A binder for this ChrR-like cupin domain-containing protein, from Pseudomonadota, has to satisfy greasy and charged surfaces at once. The site mixes hydrophobic strand residues with a cluster of histidines and several basic and acidic side chains, so covering one kind of group risks leaving another without a partner.

Target sequence: MTKYVMKNEREFKDDSAVGHAIPRAVLYDGMGFQTSVVRMYKGQDLGMHRHDSWVQVFVLSGRLHCSIEDRECGPGDYYCVEPGDEHREIGLEDNTDILLIKALPNIQYQVEPQPV

Starting design: SRREQMEELLSTLSEEEQERVIRQARRILREVVEEAERTGENAWDVFERKLREFLERARREGSFSPQMLRVLRALAYYYLDEYYDV

The two are predicted to dock like this:
């Protein structure tokens, strides 16, 4: 089914469990992944972390620094973080909007590892 | 969606059990974020250590049922993923 989320229809929400989250406007959620626009601010430091699945970043506006190869990314720039790759992003401008595509496997996989 | 799947998993518990699991998963996430920020250690490594230690203690003490622990583990990962989005 074709779906649109026009730029003026984005609904940025901040509903993290610990009261600190990156505002996110979900564009699509299905087929084993989620697409969103995430909004960072200047000086926002996401801290060193990694993911269990791949994450793709495309910068729509603003600028960020990624610890992988110490790169700065601005509008039109792209990077992908492979599962397990340690990284840290820092926002370099307010209103740094990124298109985030994140593989989201079923919750069942996180309940208990299956025997090999 | 993952949110709906997590809500369905939570619904396998009583309301009191859900409240306990949610409170504990939120506590774990808060402790992970605070320690990772303080030390600069990778948050996932901090999380796996803290989650492992909690699960071992909870099993020994019998303070959470086996189903509660399965749901708690899933919820803790879900919260970590929500916090470290990028």
């Amino acid at each position: 089914m074709t779906k649109y989320v026009m730029k003026n229809e984005r609904e940025f929400k901040d509903d993290s469990a610990v009261g600190h989250a990156i505002p996110r406007a979900v564009l699509y959620d299905g087929m084993g992944f989620q697409t969103s626009v995430v909004r960072m601010y200047k000086g926002q430091d996401l801290g060193m972390h990694r993911h269990d699945s791949w994450v793709q970043v495309f910068v729509l506006s603003g600028r960020l620094h990624c610890s992988i190869e110490d790169r700065e990314c601005g509008p039109g720039d792209y990077y992908c973080v492979e599962p397990g790759d340690e990284h840290r992003e820092i926002g370099l401008e307010d209103n740094t909007d990124i298109l985030l595509i994140k593989a989201l496997p079923n919750i069942q996989y996180q309940v208990e590892p299956q025997p090999v | 969606s993952r949110r709906e799947q997590m809500e369905e998993l939570l619904s396998t518990l009583s309301e009191e059990e859900q409240e306990r699991v949610i409170r504990q998963a939120r506590r774990i996430l808060r402790e992970v974020v605070e320690e990772a920020e303080r030390t600069g250690e990778n948050a996932w490594d901090v999380f796996e250590r803290k989650l492992r230690e909690f699960l071992e203690r909870a099993r020994r003490e019998g303070s959470f049922s086996p189903q509660m622990l399965r749901v708690l583990r899933a919820l803790a990962y879900y919260y970590l993923d929500e916090y470290y989005d990028v």

The 86-residue minibinder has four helices and a short C-terminal tail. All structures and binding changes here are computed predictions, and none is measured. Each mutant is built on and compared with the incumbent, the best design so far. Edited residues always belong to the binder.

## Mutant 1: four helical positions

The edits are leucine 29 to phenylalanine, glutamate 48 to lysine, arginine 73 to glutamine and tyrosine 77 to phenylalanine. Leu29 rests on target Val18, Glu48 pairs with target Arg50, Arg73 grazes target Gln110 and Tyr77 lies against it.

Carrying these edits, the predicted complex appears far less stable than the incumbent. Both phenylalanines keep the old partners, but Lys48 replaces a salt bridge with like charge beside target Arg50. That repulsion is a plausible cause, though it is not isolated.

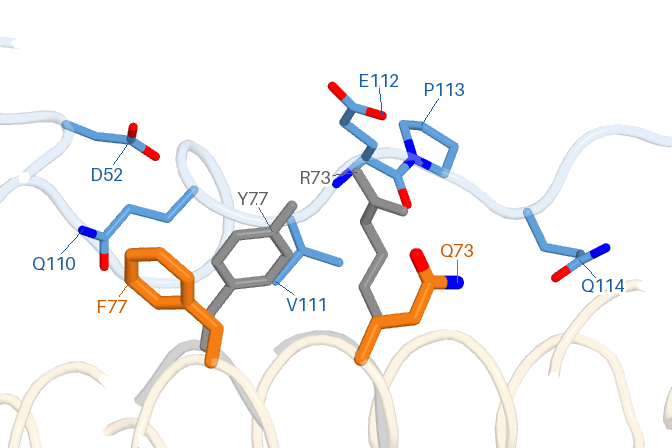
Arginine 73 to glutamine and tyrosine 77 to phenylalanine near target Asp52, Gln110 and Val111, with old side chains gray, new ones orange and target residues blue. Only one of the repeated predictions is pictured each time, with dashes for its possible hydrogen bonds; the text follows the consensus of the predictions, so the two can differ.

## Mutant 2: position 9

Leucine 9 to asparagine changes a helix 1 residue that only brushes target Ile107 and Val111.

The predicted binding outlook is neutral, and the incumbent stays. Asn9 finds no steady partner, so the leucine probably contributes little.

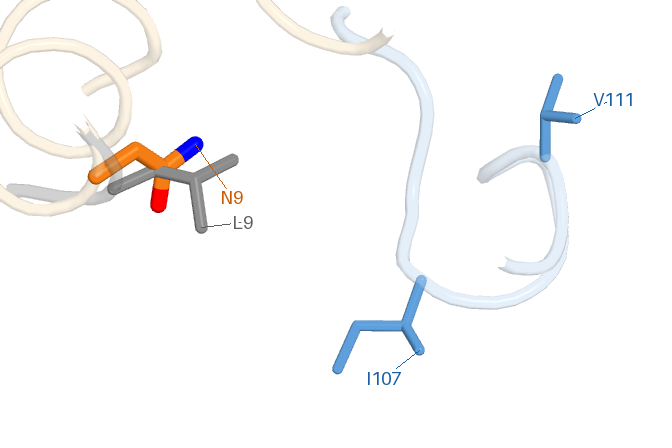
Leucine 9 to asparagine, with target Ile107 and Val111.

## Mutant 3: position 85

The edit is aspartate 85 to isoleucine, in the tail. Asp85 forms salt bridges with target Arg24 and Lys102 and lies against target Leu100.

In this binder, the edit is predicted to boost binding, and it is carried forward. Ile85 gives up the salt bridges but still touches target Arg24 and Leu100 and keeps the backbone hydrogen bond to Lys102. Burying a carboxylate in this partly greasy spot may cost more than its charge pairs repay.

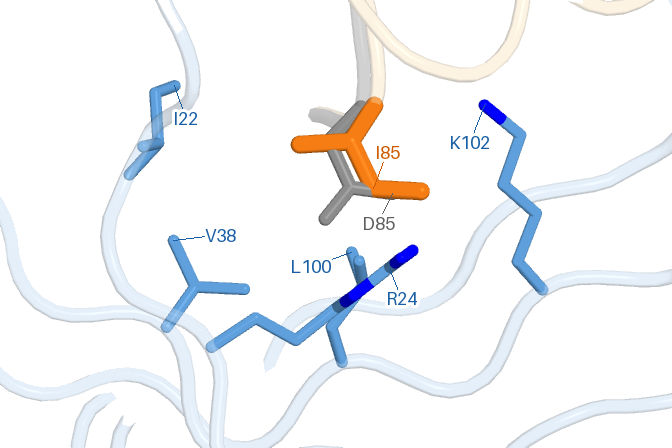
Aspartate 85 to isoleucine, with target Ile22, Arg24, Val38, Leu100 and Lys102.

## Mutant 4: position 44

Tryptophan 44 to tyrosine alters a helix 3 ring that leans on target Arg50 and Asp52.

Under this edit, the modelled interface becomes stronger, and the mutant becomes the incumbent. Tyr44 sits against target His49 and Arg50. A smaller ring with a hydroxyl may suit this polar loop better.

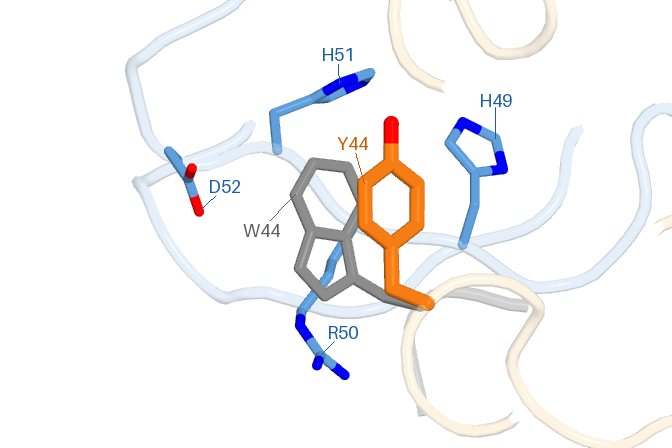
Tryptophan 44 to tyrosine, beside target His49, Arg50, His51 and Asp52.

## Mutant 5: position 81

Aspartate 81 to glutamate lengthens a helix 4 side chain that hydrogen-bonds to target Gln110.

All told, this mutant is predicted to bind far more weakly. Glu81 gains a salt bridge to target Lys102 and contact with Leu104, while binder Glu82 loses its bridge to target Arg24. The extra length may disturb the end of the helix, but the contacts do not explain so large a drop.

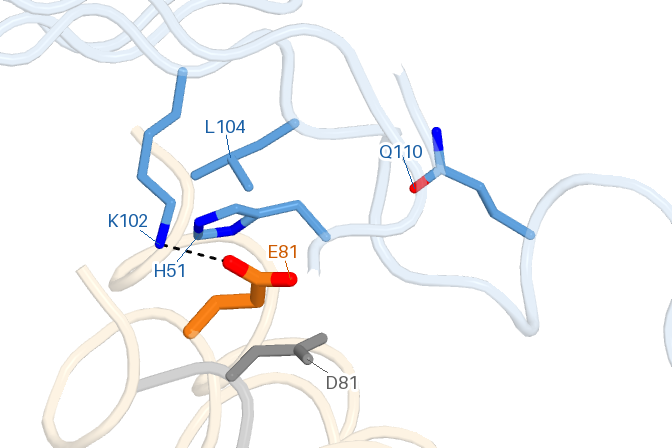
Aspartate 81 to glutamate, with target His51, Lys102, Leu104 and Gln110.

## Mutant 6: positions 3, 44, 79 and 86

The edits are arginine 3 to lysine, tyrosine 44 to tryptophan, tyrosine 79 to isoleucine and valine 86 to isoleucine. Arg3 has no steady partner. Tyr44 touches target His49 and Arg50, Tyr79 covers target Ala17 and Val18, and Val86 meets target Leu46, Glu89 and Ile98.

With these edits, the computed complex looks much less stable. Ile86 keeps the valine's partners, whereas Ile79 hardly reaches target Val18. That lost cover and the return to tryptophan, already the poorer choice at 44, are the likeliest costs.

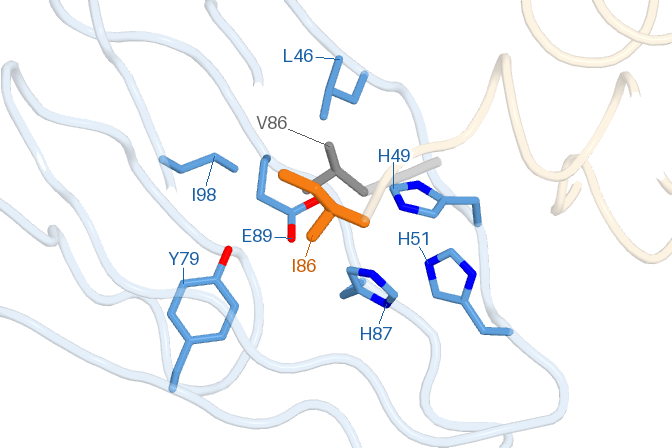
Valine 86 to isoleucine, with target Leu46, His49, His51, His87, Glu89 and Ile98.

## Mutant 7: position 45

Aspartate 45 to tyrosine replaces a helix 3 residue that forms a salt bridge with target Arg50.

The predicted outlook for binding is strongly negative. The mutant cannot be placed reliably on the target, so its contacts are unknown. Losing the charge pair, adding a bulky ring, or both could be responsible.

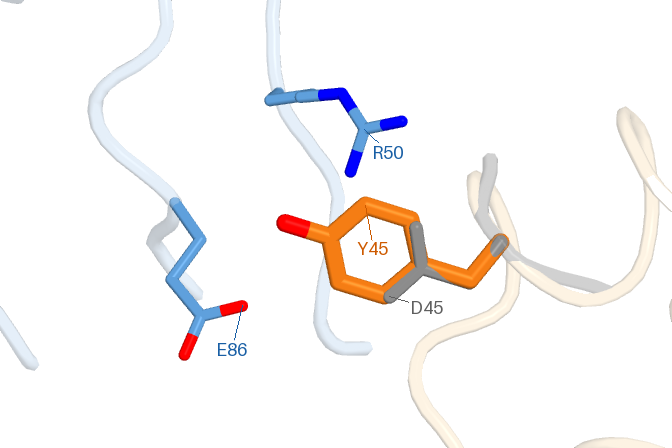
Aspartate 45 to tyrosine, laid onto the earlier design's pose beside target Arg50 and Glu86.

## Mutant 8: positions 2, 42, 44 and 85

The edits are arginine 2 to tyrosine, asparagine 42 to valine, tyrosine 44 to tryptophan and isoleucine 85 to phenylalanine. Arg2 meets target Leu104, Pro105 and Ile107, and Asn42 hydrogen-bonds to target Glu86. Tyr44 touches target His49 and Arg50, and Ile85 target Arg24 and Lys102.

Together they are predicted to reduce binding sharply. Val42 cannot make the asparagine's hydrogen bond, and Phe85 shifts toward target Ile22, Val38, Met40 and Leu46. Either may add to the expected cost of Trp44.

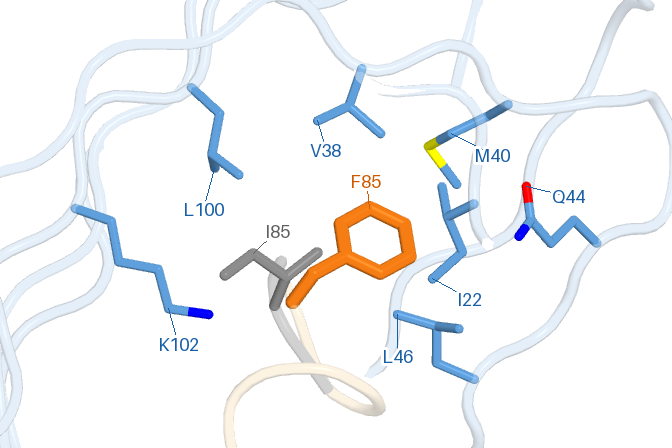
Isoleucine 85 to phenylalanine, with target Ile22, Val38, Met40, Leu46 and Lys102.

## Mutant 9: positions 2, 6, 80 and 86

The edits are arginine 2 to tyrosine, methionine 6 to isoleucine, leucine 80 to tyrosine and valine 86 to isoleucine. Arg2 meets target Leu104, Pro105 and Ile107, Met6 skims target Ile107, and Leu80 has no steady partner. Val86 touches target Leu46, Glu89 and Ile98.

Under these edits, the predicted interface grows stronger, and all four are carried forward. Ile86 now reaches target Ile22, Val38 and Met40, and Tyr80 hydrogen-bonds to the backbone of target Arg50. Tyr2 rests on target Leu104 and Pro105, while Ile6 makes no steady contact. Fuller hydrophobic packing and the new bond may help, but no edit can take the credit alone. Tyr2 and Ile86 also appear in mutants 8 and 6, so their context matters.

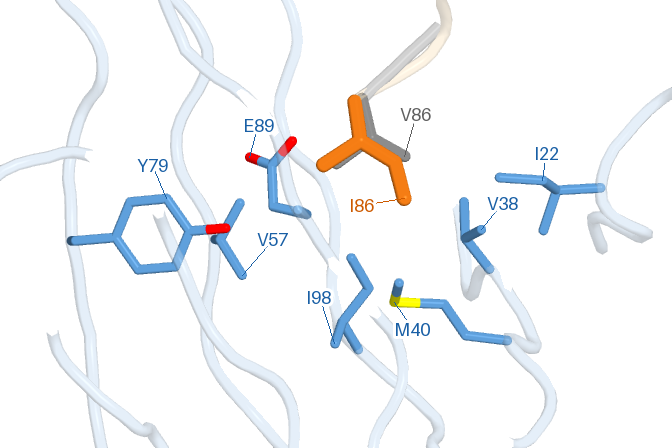
Valine 86 to isoleucine, with target Ile22, Val38, Met40, Val57 and Ile98.

## Mutant 10: position 5

Glutamine 5 to aspartate changes a helix 1 residue with no steady contact in the incumbent.

Overall, the mutant is expected to bind much as before, and is not kept. Asp5 touches target Ile107, a hydrophobic partner that probably offers a carboxylate little.

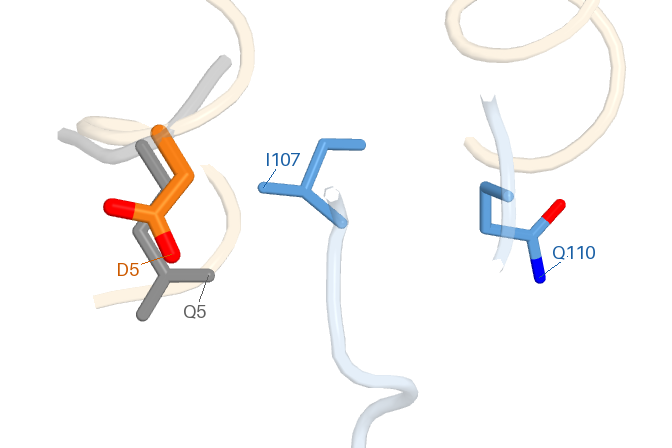
Glutamine 5 to aspartate, with target Ile107 and Gln110.

## Mutant 11: positions 48, 79, 83 and 84

The edits are glutamate 48 to lysine, tyrosine 79 to tryptophan, tyrosine 83 to valine and tyrosine 84 to phenylalanine. Glu48 now only grazes target Arg50, and Tyr79 rests on target Ala17. Tyr83 covers target Val18, His20 and Leu46. Tyr84 touches target Leu46 and His49, with its backbone bonded to His51 and Lys102.

Carrying these edits, the modelled complex appears less stable. Trp79 still meets target Ala17, and Lys48 has no steady partner. Val83 scarcely reaches the old contacts, and Phe84 keeps only target His49. Thinner packing around the tail is the likely cost.

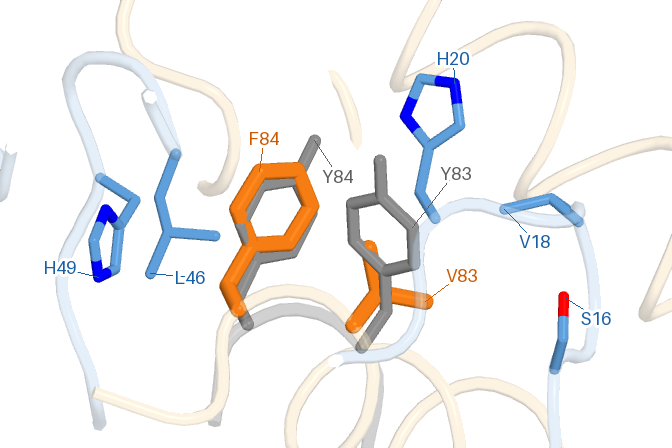
Tyrosine 84 to phenylalanine and tyrosine 83 to valine, with target Val18, His20, Leu46 and His49.

## Mutant 12: positions 41, 69, 82 and 84

The edits are glutamate 41 to aspartate, leucine 69 to phenylalanine, glutamate 82 to lysine and tyrosine 84 to leucine. Glu41 brushes target Met48, and Leu69 has no steady contact. Glu82 pairs with target Arg24, and Tyr84 lies against target Leu46 and His49.

The computed binding outlook is very poor. Little changes at 41 or 69, but Lys82 forfeits the salt bridge, and Leu84 makes only glancing contacts without the backbone bonds. These two edits probably loosen the tail, in unknown shares.

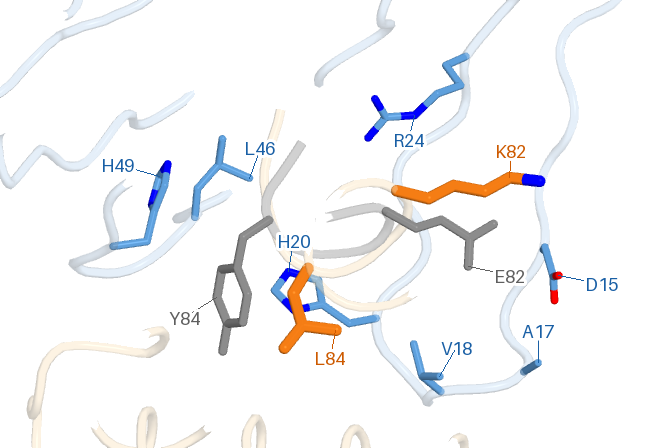
Tyrosine 84 to leucine and glutamate 82 to lysine, with target Val18, Arg24, Leu46 and His49.

## Mutant 13: position 59

Arginine 59 to isoleucine removes a helix 3 charge that has no steady target partner.

In this binder, the edit leaves predicted binding about the same, and the incumbent stays. Ile59 also lies outside the interface.

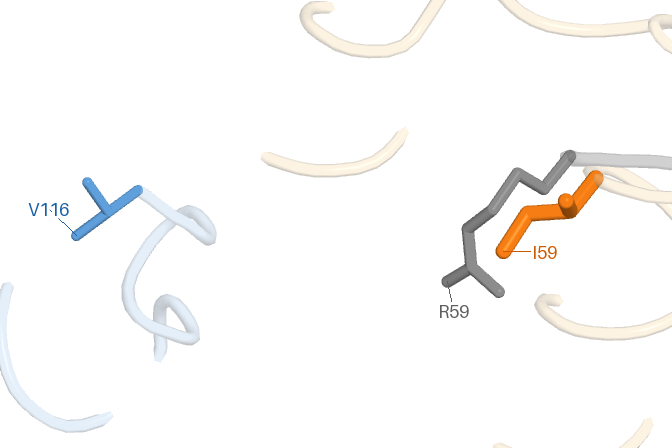
Arginine 59 to isoleucine, with target Val116.

## Mutant 14: position 59 again

Arginine 59 to glutamine puts a neutral polar group in place of the same unpaired side chain.

The modelled interface becomes neither stronger nor weaker, and the edit is not kept. Gln59 makes no steady contact either, suggesting that the target is indifferent to this position.

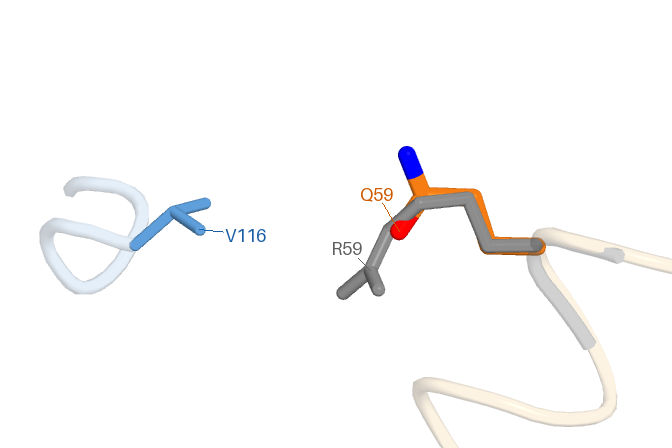
Arginine 59 to glutamine, with target Val116.

## Mutant 15: positions 41, 42, 80 and 84

The edits are glutamate 41 to isoleucine, asparagine 42 to isoleucine, tyrosine 80 to aspartate and tyrosine 84 to histidine. Glu41 skims target Met48, Asn42 bonds to target Glu86, Tyr80 bonds to the backbone of target Arg50, and Tyr84 touches target Leu46 and His49.

All told, predicted binding is far weaker. Ile41 settles on target Met48, and Ile42 trades the Glu86 bond for backbone bonds to target Met48 and Arg50. Asp80 loses contact, and His84 only grazes target His51 and Lys102. The losses appear to outweigh the gains, though none is isolated.

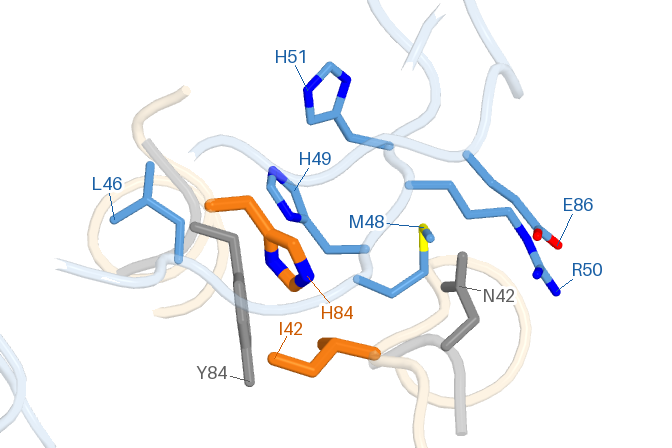
Asparagine 42 to isoleucine and tyrosine 84 to histidine, with target Leu46, Met48, His49, Arg50, His51 and Glu86.

## Mutant 16: position 26

Arginine 26 to methionine changes a helix 2 residue that rests on target Ala17.

With this edit, the predicted complex appears about as stable as the incumbent, which stays. Met26 moves to target Val18, apparently exchanging one modest contact for another.

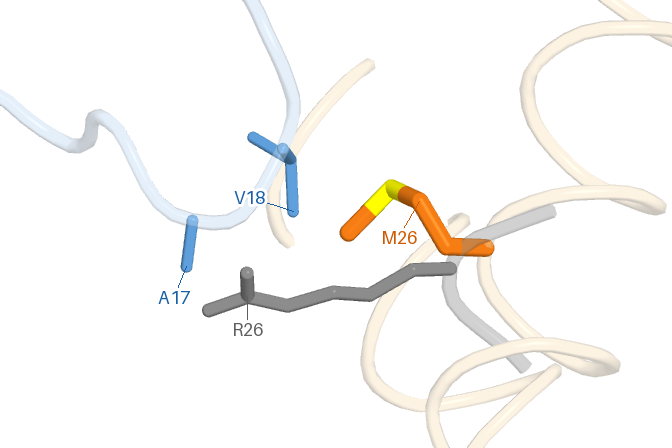
Arginine 26 to methionine, with target Ala17 and Val18.

## Mutant 17: positions 9, 77, 80 and 85

The edits are leucine 9 to phenylalanine, tyrosine 77 to phenylalanine, tyrosine 80 to phenylalanine and isoleucine 85 to valine. Leu9 has no steady partner, Tyr77 brushes target Asp52, and Tyr80 bonds to the backbone of target Arg50. Ile85 touches target Ile22, Arg24, Val38 and Leu100.

The predicted binding outlook is neutral, and the incumbent stays. Phe9 gains target Val111, Phe80 loses the hydrogen bond, and Val85 keeps the old partners except target Leu100. The hydroxyl at 80 seems dispensable, unless the new contact masks its loss.

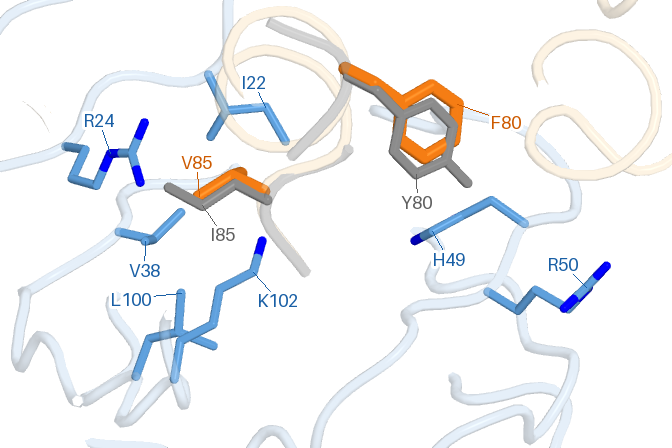
Isoleucine 85 to valine and tyrosine 80 to phenylalanine, with target Ile22, Arg24, Val38, Arg50 and Leu100.

## What the target wants

The best design is mutant 9, which has a confidently modelled interface and is predicted to bind far better than the start. It carries Tyr2, Ile6, Tyr44, Tyr80, Ile85 and Ile86.

Final design: SYREQIEELLSTLSEEEQERVIRQARRILREVVEEAERTGENAYDVFERKLREFLERARREGSFSPQMLRVLRALAYYYYDEYYII

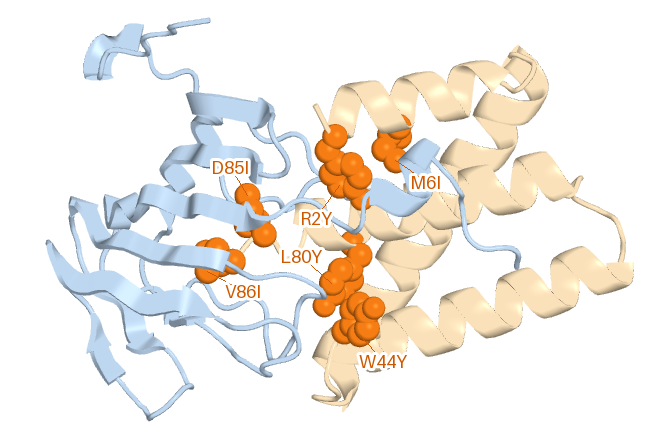
The final complex, with the target pale blue, the binder pale orange and side chains that differ from the start as orange spheres.

The predictions favor an interface carried by binder positions 79 to 86 and 42 to 45. At 85 they prefer isoleucine to aspartate, even at the price of salt bridges, and valine seems tolerated. Branched hydrophobic side chains at 85 and 86 cover target Ile22, Val38, Met40, Ile98 and Leu100, while the tail's backbone bonds to target His51, His87 and Lys102.

Along the target loop from Met48 to Asp52, they favor tyrosine over tryptophan at binder position 44, and aspartate at 45 to pair with target Arg50. Aspartate also suits binder position 81, near target Lys102. With less certainty, since these are only changed in groups, they support keeping binder Asn42, Glu82 opposite target Arg24, an aromatic ring at 80, and tyrosines at 79, 83 and 84.

Binder positions 5, 9, 26 and 59 tolerate the substitutions tried. The clearest edits to avoid are tyrosine at 45 and glutamate at 81. Lysine facing target Arg24 or Arg50, phenylalanine at 85 and smaller side chains at 79, 83 or 84 are also suspect, since they occur only in mutants predicted to bind more weakly.